# Tuning a minibinder against a Bacillota DUF2007 protein

The starting design is a helical, 94-residue minibinder that sits mainly against helices of its target, a DUF2007 domain-containing protein from Bacillota bacterium. Structures and outcomes alike are a model's in silico predictions, not measurements.

Target sequence: MRDNRKDELVTLIEVDTLVRADLIRSILQGSGIPSYIPDEGFGSAYGGVFGLKIKVRREDLAKAREVLEGKS

Starting binder: LGPNSFLGIMLEVVDELVAIIKKFERKLEAAGEPMSEKALKKLGKILEKGAEKALKRTIKKRGVKDKKYIKKLKKLAKKTPKRLIPQPKAAAAQ

Folding the sequences together gives this model.
């Protein structure tokens, strides 16, 4: 039986522009952490509905937070 | 995350670069000029200098002293302008 919690996506942080989302994904990519934004195209238009949710795998959440803080 | 976190510092740099891009775009629009490949190269150079200056100012304002941390910030700041604008085809061909 496969452990599906590895693949569970959880919200790391919410931002209101694609530029800010891209910065965060660039930081995570530099530390080898995959990220996902399910509403990427929608939130960029006018920022009105949004919060662009940047999601990571559950197993990566703690590391992703440390990377963004600058502790790792 | 606080303003002194890695993300908080880089967000301040990015906000400055976005302001530079918007100002550049308004100047082109006022002149009736498109965002040509030449204009993109000029914008890239402006953003490169802008990122360096914005990071230095932010590091000083926040009192950041950790040399490894500053090195990581500088590395990302150098990469950030190209992520904000399309890559010129002429540069890729070289």
């Amino acid at each position: 039986m496969r452990d599906n919690r590895k693949d569970e996506l959880v919200t790391l942080i919410e931002v209101d522009t694609l530029v800010r989302a891209d910065l965060i994904r660039s930081i995570l990519q530099g530390s080898g952490i995959p990220s996902y934004i399910p509403d990427e195209g929608f939130g960029s238009a006018y920022g009105g509905v949004f919060g662009l949710k940047i999601k990571v795998r559950r197993e990566d959440l703690a590391k992703a937070r440390e990377v963004l803080e600058g502790k790792s | 995350l606080g303003p002194n976190s890695f993300l908080g510092i880089m967000l301040e740099v990015v906000d400055e670069l976005v302001a530079i891009i918007k100002k550049f775009e308004r100047k082109l629009e006022a002149a009736g000029e498109p965002m040509s490949e030449k204009a993109l190269k000029k914008l890239g150079k402006i953003l490169e200098k802008g990122a360096e200056k914005a990071l230095k100012r932010t590091i000083k304002k926040r009192g950041v002293k950790d040399k490894k941390y500053i090195k990581k910030l500088k590395k990302l700041a150098k990469k950030t302008p190209k992520r904000l604008i399309p890559q010129p085809k002429a540069a890729a061909a070289q």

Binder helix 1 lays F6, L7, M10, L11, V14 and V18 along a largely hydrophobic stretch that includes target V19, L23, I24, I27 and L68, and binder helix 3 rests alongside. Salt bridges join binder D15 to target R20 and binder R83 to target D22.

Every swap is in the binder, and each round is compared with the parent sequence, meaning the best design so far.

## Round 1: F6Y and L11M

With F6Y and L11M in helix 1, the design underperforms in silico. Y6 keeps the phenylalanine's contacts and adds target G70, while M11 stays against target R20 but loses L23. Thinner cover over that leucine may be the cost, though either swap could be responsible.

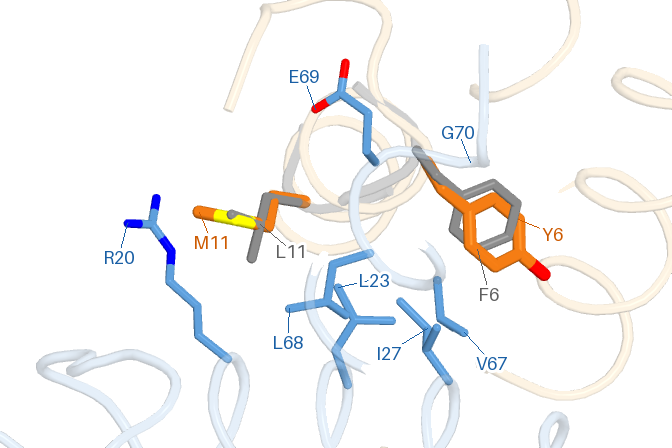
F6Y and L11M near target R20, L23, I27 and G70, with old side chains gray, new ones orange and target residues blue. The close-ups each come from a single predicted structure, whose polar contacts are dashed; only those that persist from model to model count as bonds in the text.

## Round 2: K41R and L76Q

K41R with L76Q comes out far ahead in the prediction and becomes the parent sequence. Position 41, in helix 2, has no lasting target contact before or after. In helix 3, L76 lies against target L23 and I27, whereas Q76 keeps I27 and hydrogen bonds to target S26.

Glutamine plausibly suits this mixed surface, offering methylenes to the isoleucine and an amide to the serine. K41R is never tested separately, so it may contribute too.

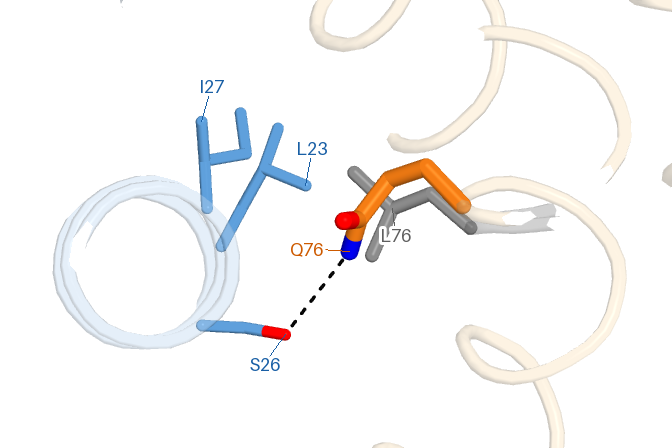
L76Q beside target L23, S26 and I27.

## Round 3: Q76S and R83T

The helix 3 swaps Q76S and R83T come out behind in the prediction. S76 loses the hold on target S26 and I27, and T83 gives up the salt bridge to target D22, only grazing S26. Binder Y69 and L84 also lose their contacts. Both new side chains are polar, but probably too short to reach across.

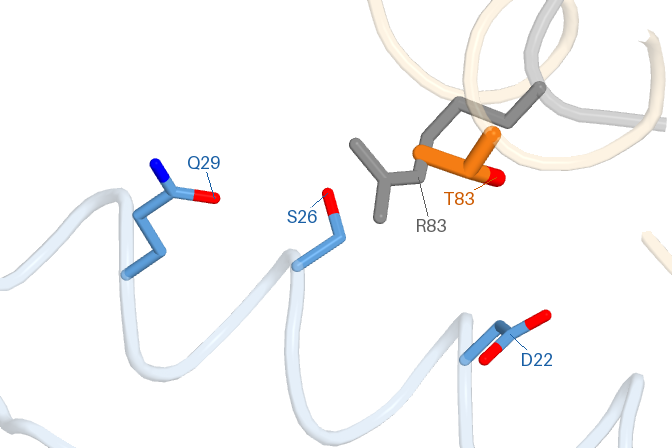
R83T with target D22, S26 and Q29.

## Round 4: F6R and L7F

Swapping in F6R and L7F leaves the design behind its parent in silico. R6 retains target I27 and the backbone hydrogen bonds, adding contact with target G70 and a bond to the S72 backbone. F7 keeps its backbone bond to target L68 but stops nestling against that residue. The ring may fit less well than leucine, and the added contacts at position 6 bring no net gain.

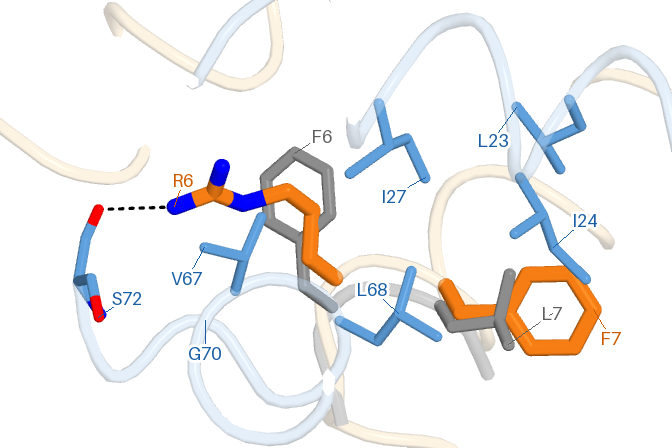
F6R and L7F among target L23, I24, I27, L68 and S72.

## Round 5: L7M and Q76N

L7M plus Q76N underperforms by a wide margin in silico. M7 trades target L23 for I27, while N76, one methylene shorter than glutamine, no longer holds target S26 or I27. Binder M10, Y69 and K72 lose contacts as well, which suggests that the pair unsettles both contacting helices.

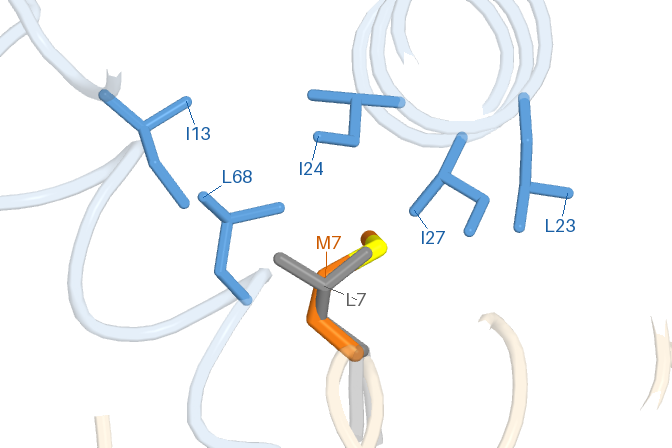
L7M surrounded by target L23, I24, I27 and L68.

## Round 6: L1Y and Q76F

The prediction puts L1Y with Q76F behind the parent sequence. In the N-terminal loop, Y1 keeps target L68 and E69 and adds I13. F76 touches target L23, S26 and I27 but cannot make glutamine's hydrogen bond, and binder L84 leaves target V19. Extra nonpolar contact may be a poor substitute for pairing with the serine hydroxyl.

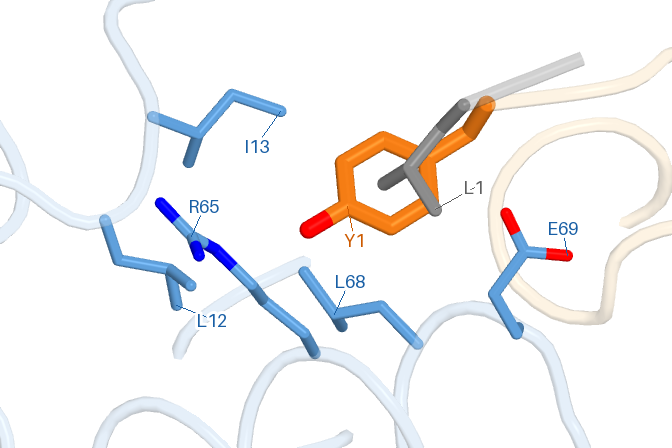
L1Y near target I13, L68 and E69.

## Round 7: P86A and Q87L

Together, P86A and Q87L outperform the parent sequence in silico, and both are carried forward. Position 86, at the end of helix 3, makes no steady target contact either way. In the following loop, Q87 has none either, but L87 settles onto target V19 and D22. Binder V18 also regains its contact with target V19.

Leucine likely extends the hydrophobic interface, and removing proline may help the backbone place it. The two effects cannot be separated here.

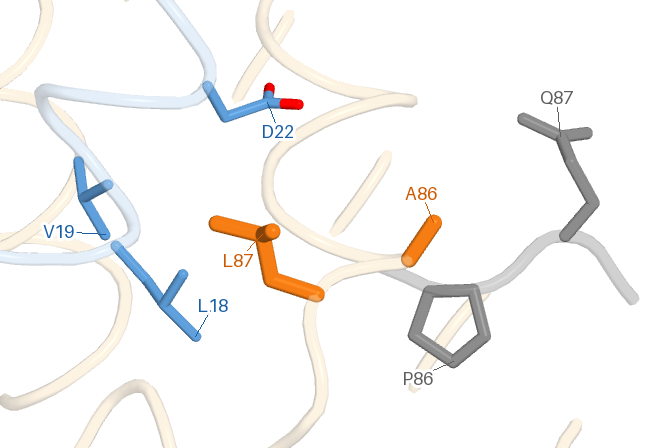
Q87L and P86A near target L18, V19 and D22, with the old binder overlaid on the new pose.

## Round 8: D15N and R83A

D15N and R83A yield a design that underperforms in silico. Neutral N15 loses helix 1's salt bridge to target R20. A83 merely brushes target D22, where arginine makes a salt bridge, along with contact to target S26 and a hydrogen bond to Q29. Charge pairing appears useful, though each bridge's share is unknown.

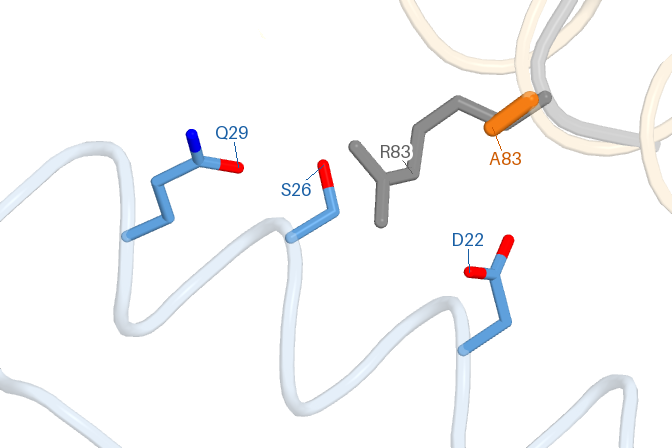
R83A opposite target D22, S26 and Q29.

## Round 9: G2V and K79Y

Combining G2V with K79Y comes out behind in the prediction. V2 sits more firmly on target E69 than glycine does, but neighboring binder L1 loses target L68 and E69. K79 skims target S26 and G30, and Y79 skims only S26. The loop may be trading away a more useful contact than it gains.

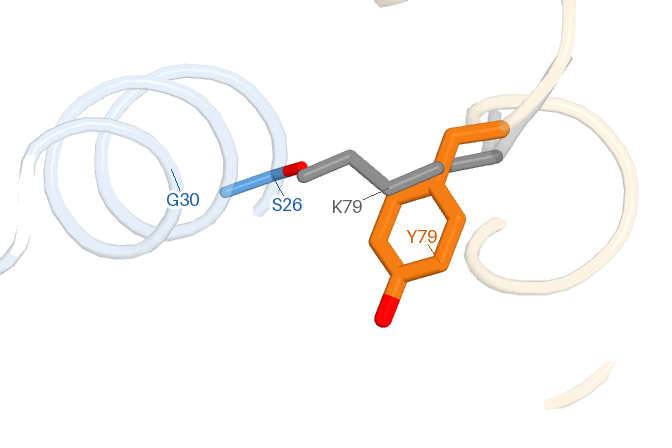
K79Y beside target S26 and G30.

## Round 10: L1I and M10E

The L1I and M10E variant underperforms in silico. I1 lets go of target L68 and E69 and has only a glancing contact with I13. E10 still lies on target L23, as methionine does, but brings a carboxylate to a hydrophobic surface, which probably carries a desolvation cost.

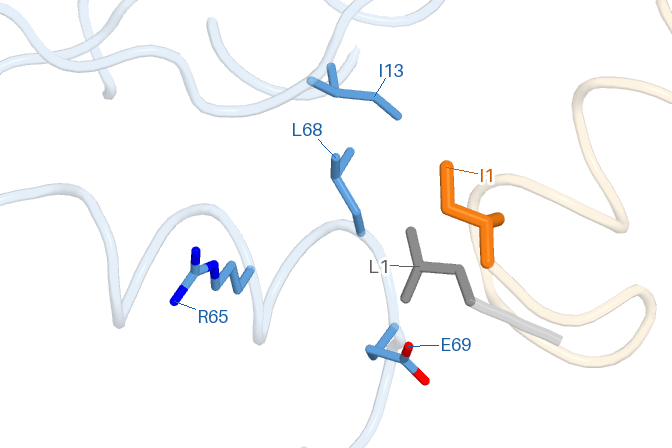
L1I with target I13, R65, L68 and E69.

## Round 11: V14Q and Y69F

V14Q with Y69F comes out about level in the prediction, so the parent sequence stays. Q14 keeps target L23, reaches V19 and hydrogen bonds to its backbone. Binder R83 gains contacts too, but binder V18 and L84 lose target V19, so the changes may cancel. F69 meets target G70 as tyrosine does, suggesting that the hydroxyl is dispensable.

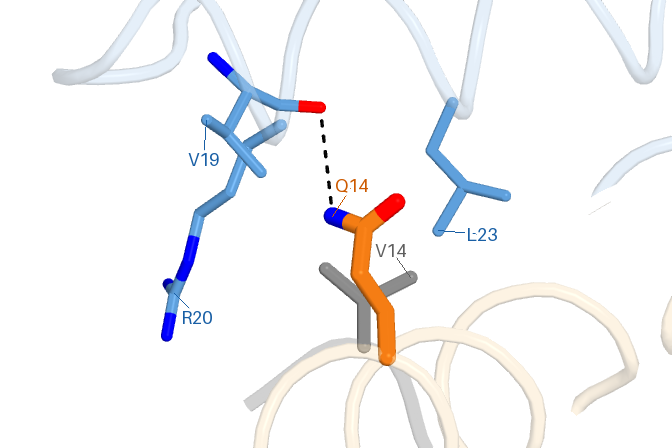
V14Q next to target V19, R20 and L23.

## Round 12: F6I and L11K

With F6I and L11K, the design falls behind in the prediction. I6 preserves the old contacts and adds target G70. K11 loses target L23 and puts a positive charge close to target R20. That repulsion is a plausible cause, and new contacts elsewhere with target Y46 and S26 do not rescue the design.

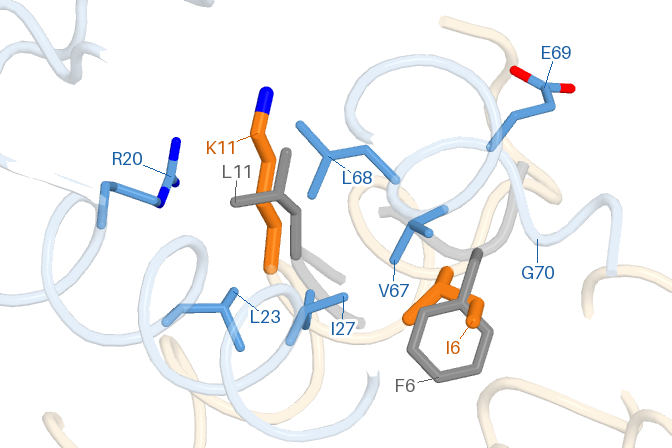
F6I and L11K near target R20, L23, I27 and G70.

## Round 13: L7K and K72E

L7K paired with K72E underperforms heavily in silico. The model cannot place this binder reliably, so its contacts are unknown. In the parent sequence, L7 sits among target L23, I24 and L68, while K72 hardly reaches target S72. Burying a charge at position 7 therefore seems the likelier problem.

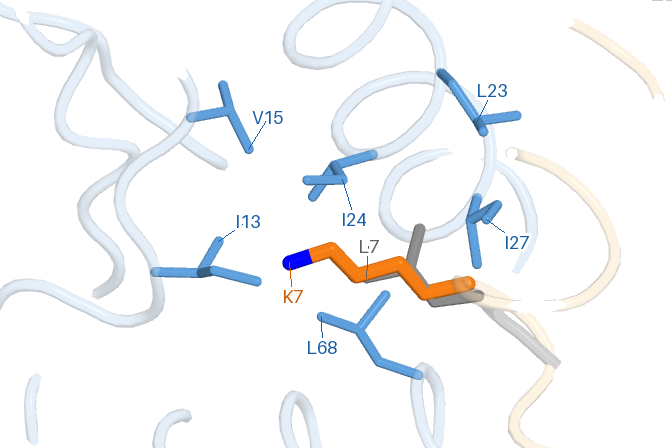
L7K among target L23, I24, I27 and L68, with the variant overlaid on the earlier design's pose.

## Round 14: S5D and V14F

S5D and V14F come out far behind in the prediction. D5 keeps serine's contact with target E69. F14 keeps target L23 and adds V19, which binder V18 loses. These modest changes do not explain so large a drop, although two adjacent acids and crowding by the ring are both candidates.

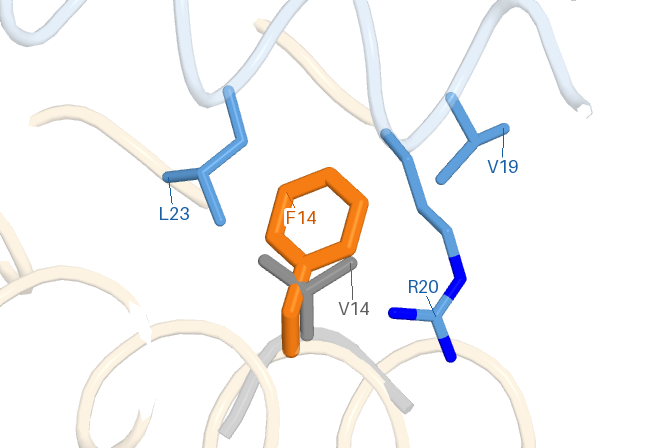
V14F against target V19, R20 and L23.

## Round 15: Y69E and A92Y

Y69E plus A92Y roughly ties with the parent sequence in silico and is not kept. Binder E69 retains target G70 and adds K71, including a hydrogen bond to its backbone. In helix 4, Y92 reaches target V19, where alanine has no steady contact. Binder K79 and R83 also gain hydrogen bonds to target S26. The contacts do not explain why these additions bring no benefit.

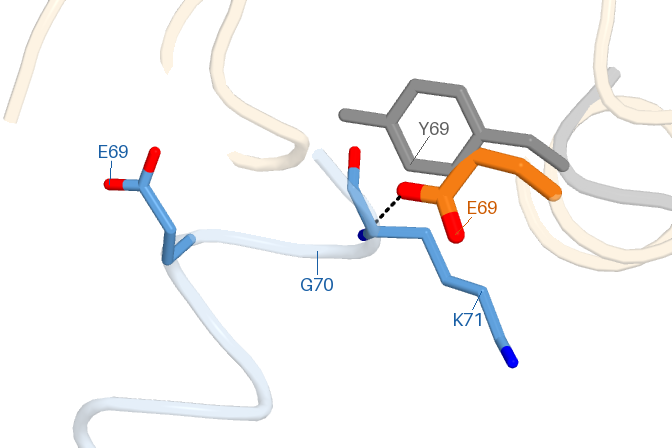
Binder Y69E beside target E69, G70 and K71.

## Round 16: F6E and M10N

Introducing F6E and M10N makes the design underperform severely in silico. No trustworthy arrangement of the complex emerges. In the parent sequence, F6 covers target I27 and M10 covers target L23, so making both polar presumably strips helix 1 of much of its hydrophobic face.

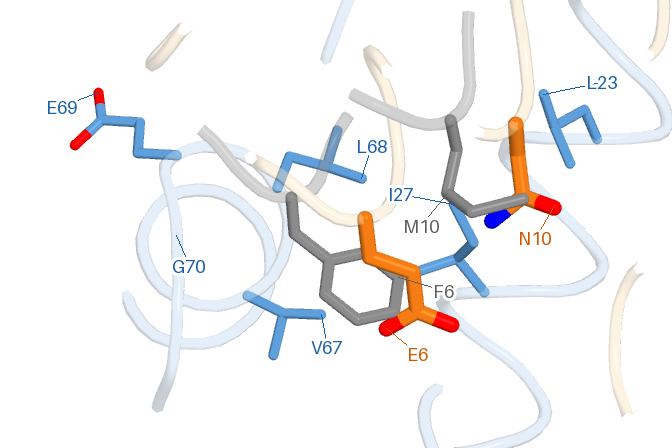
F6E and M10N with target L23, I27, L68 and E69.

## What this target wants from a binder

The best design is the one from round 7, carrying K41R, L76Q, P86A and Q87L. It comes out far ahead of the start in the prediction, with a confidently modelled interface.

Final binder: LGPNSFLGIMLEVVDELVAIIKKFERKLEAAGEPMSEKALRKLGKILEKGAEKALKRTIKKRGVKDKKYIKKLKKQAKKTPKRLIALPKAAAAQ

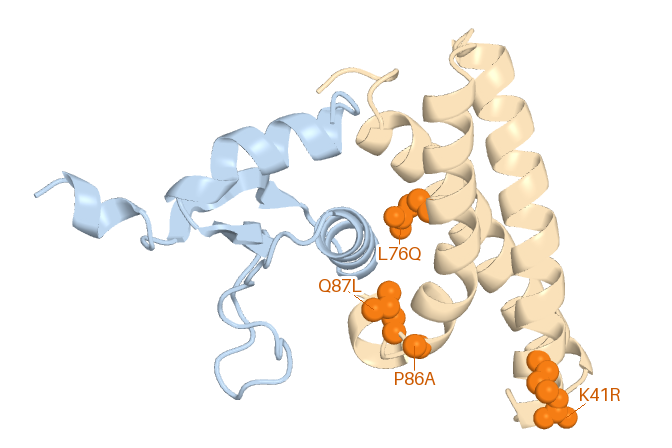
The whole final complex, with the target pale blue, the binder pale orange and side chains that differ from the start as orange spheres.

Since the swaps come in pairs, preferences at single positions are inferences. The predictions favor a hydrophobic helix 1 face, with binder F6, L7, M10 and L11 covering target L23, I24, I27 and L68. Backbone hydrogen bonds from binder positions 6 and 7 tie this face to the target's L68 and E69 segment. Binder L1 and L87 extend the cover at either end, the latter over target V19.

Around that patch, the predictions favor polar side chains with matching reach and charge: binder Q76 for target S26, binder R83 for target D22, and binder D15 for target R20. Binder position 69 appears tolerant, and position 14 seems to accept glutamine as well as valine.

They disfavor designs that put charge into the hydrophobic face, shorten binder positions 76 or 83, place phenylalanine at 7, 14 or 76, or set like charges beside target R20 or E69.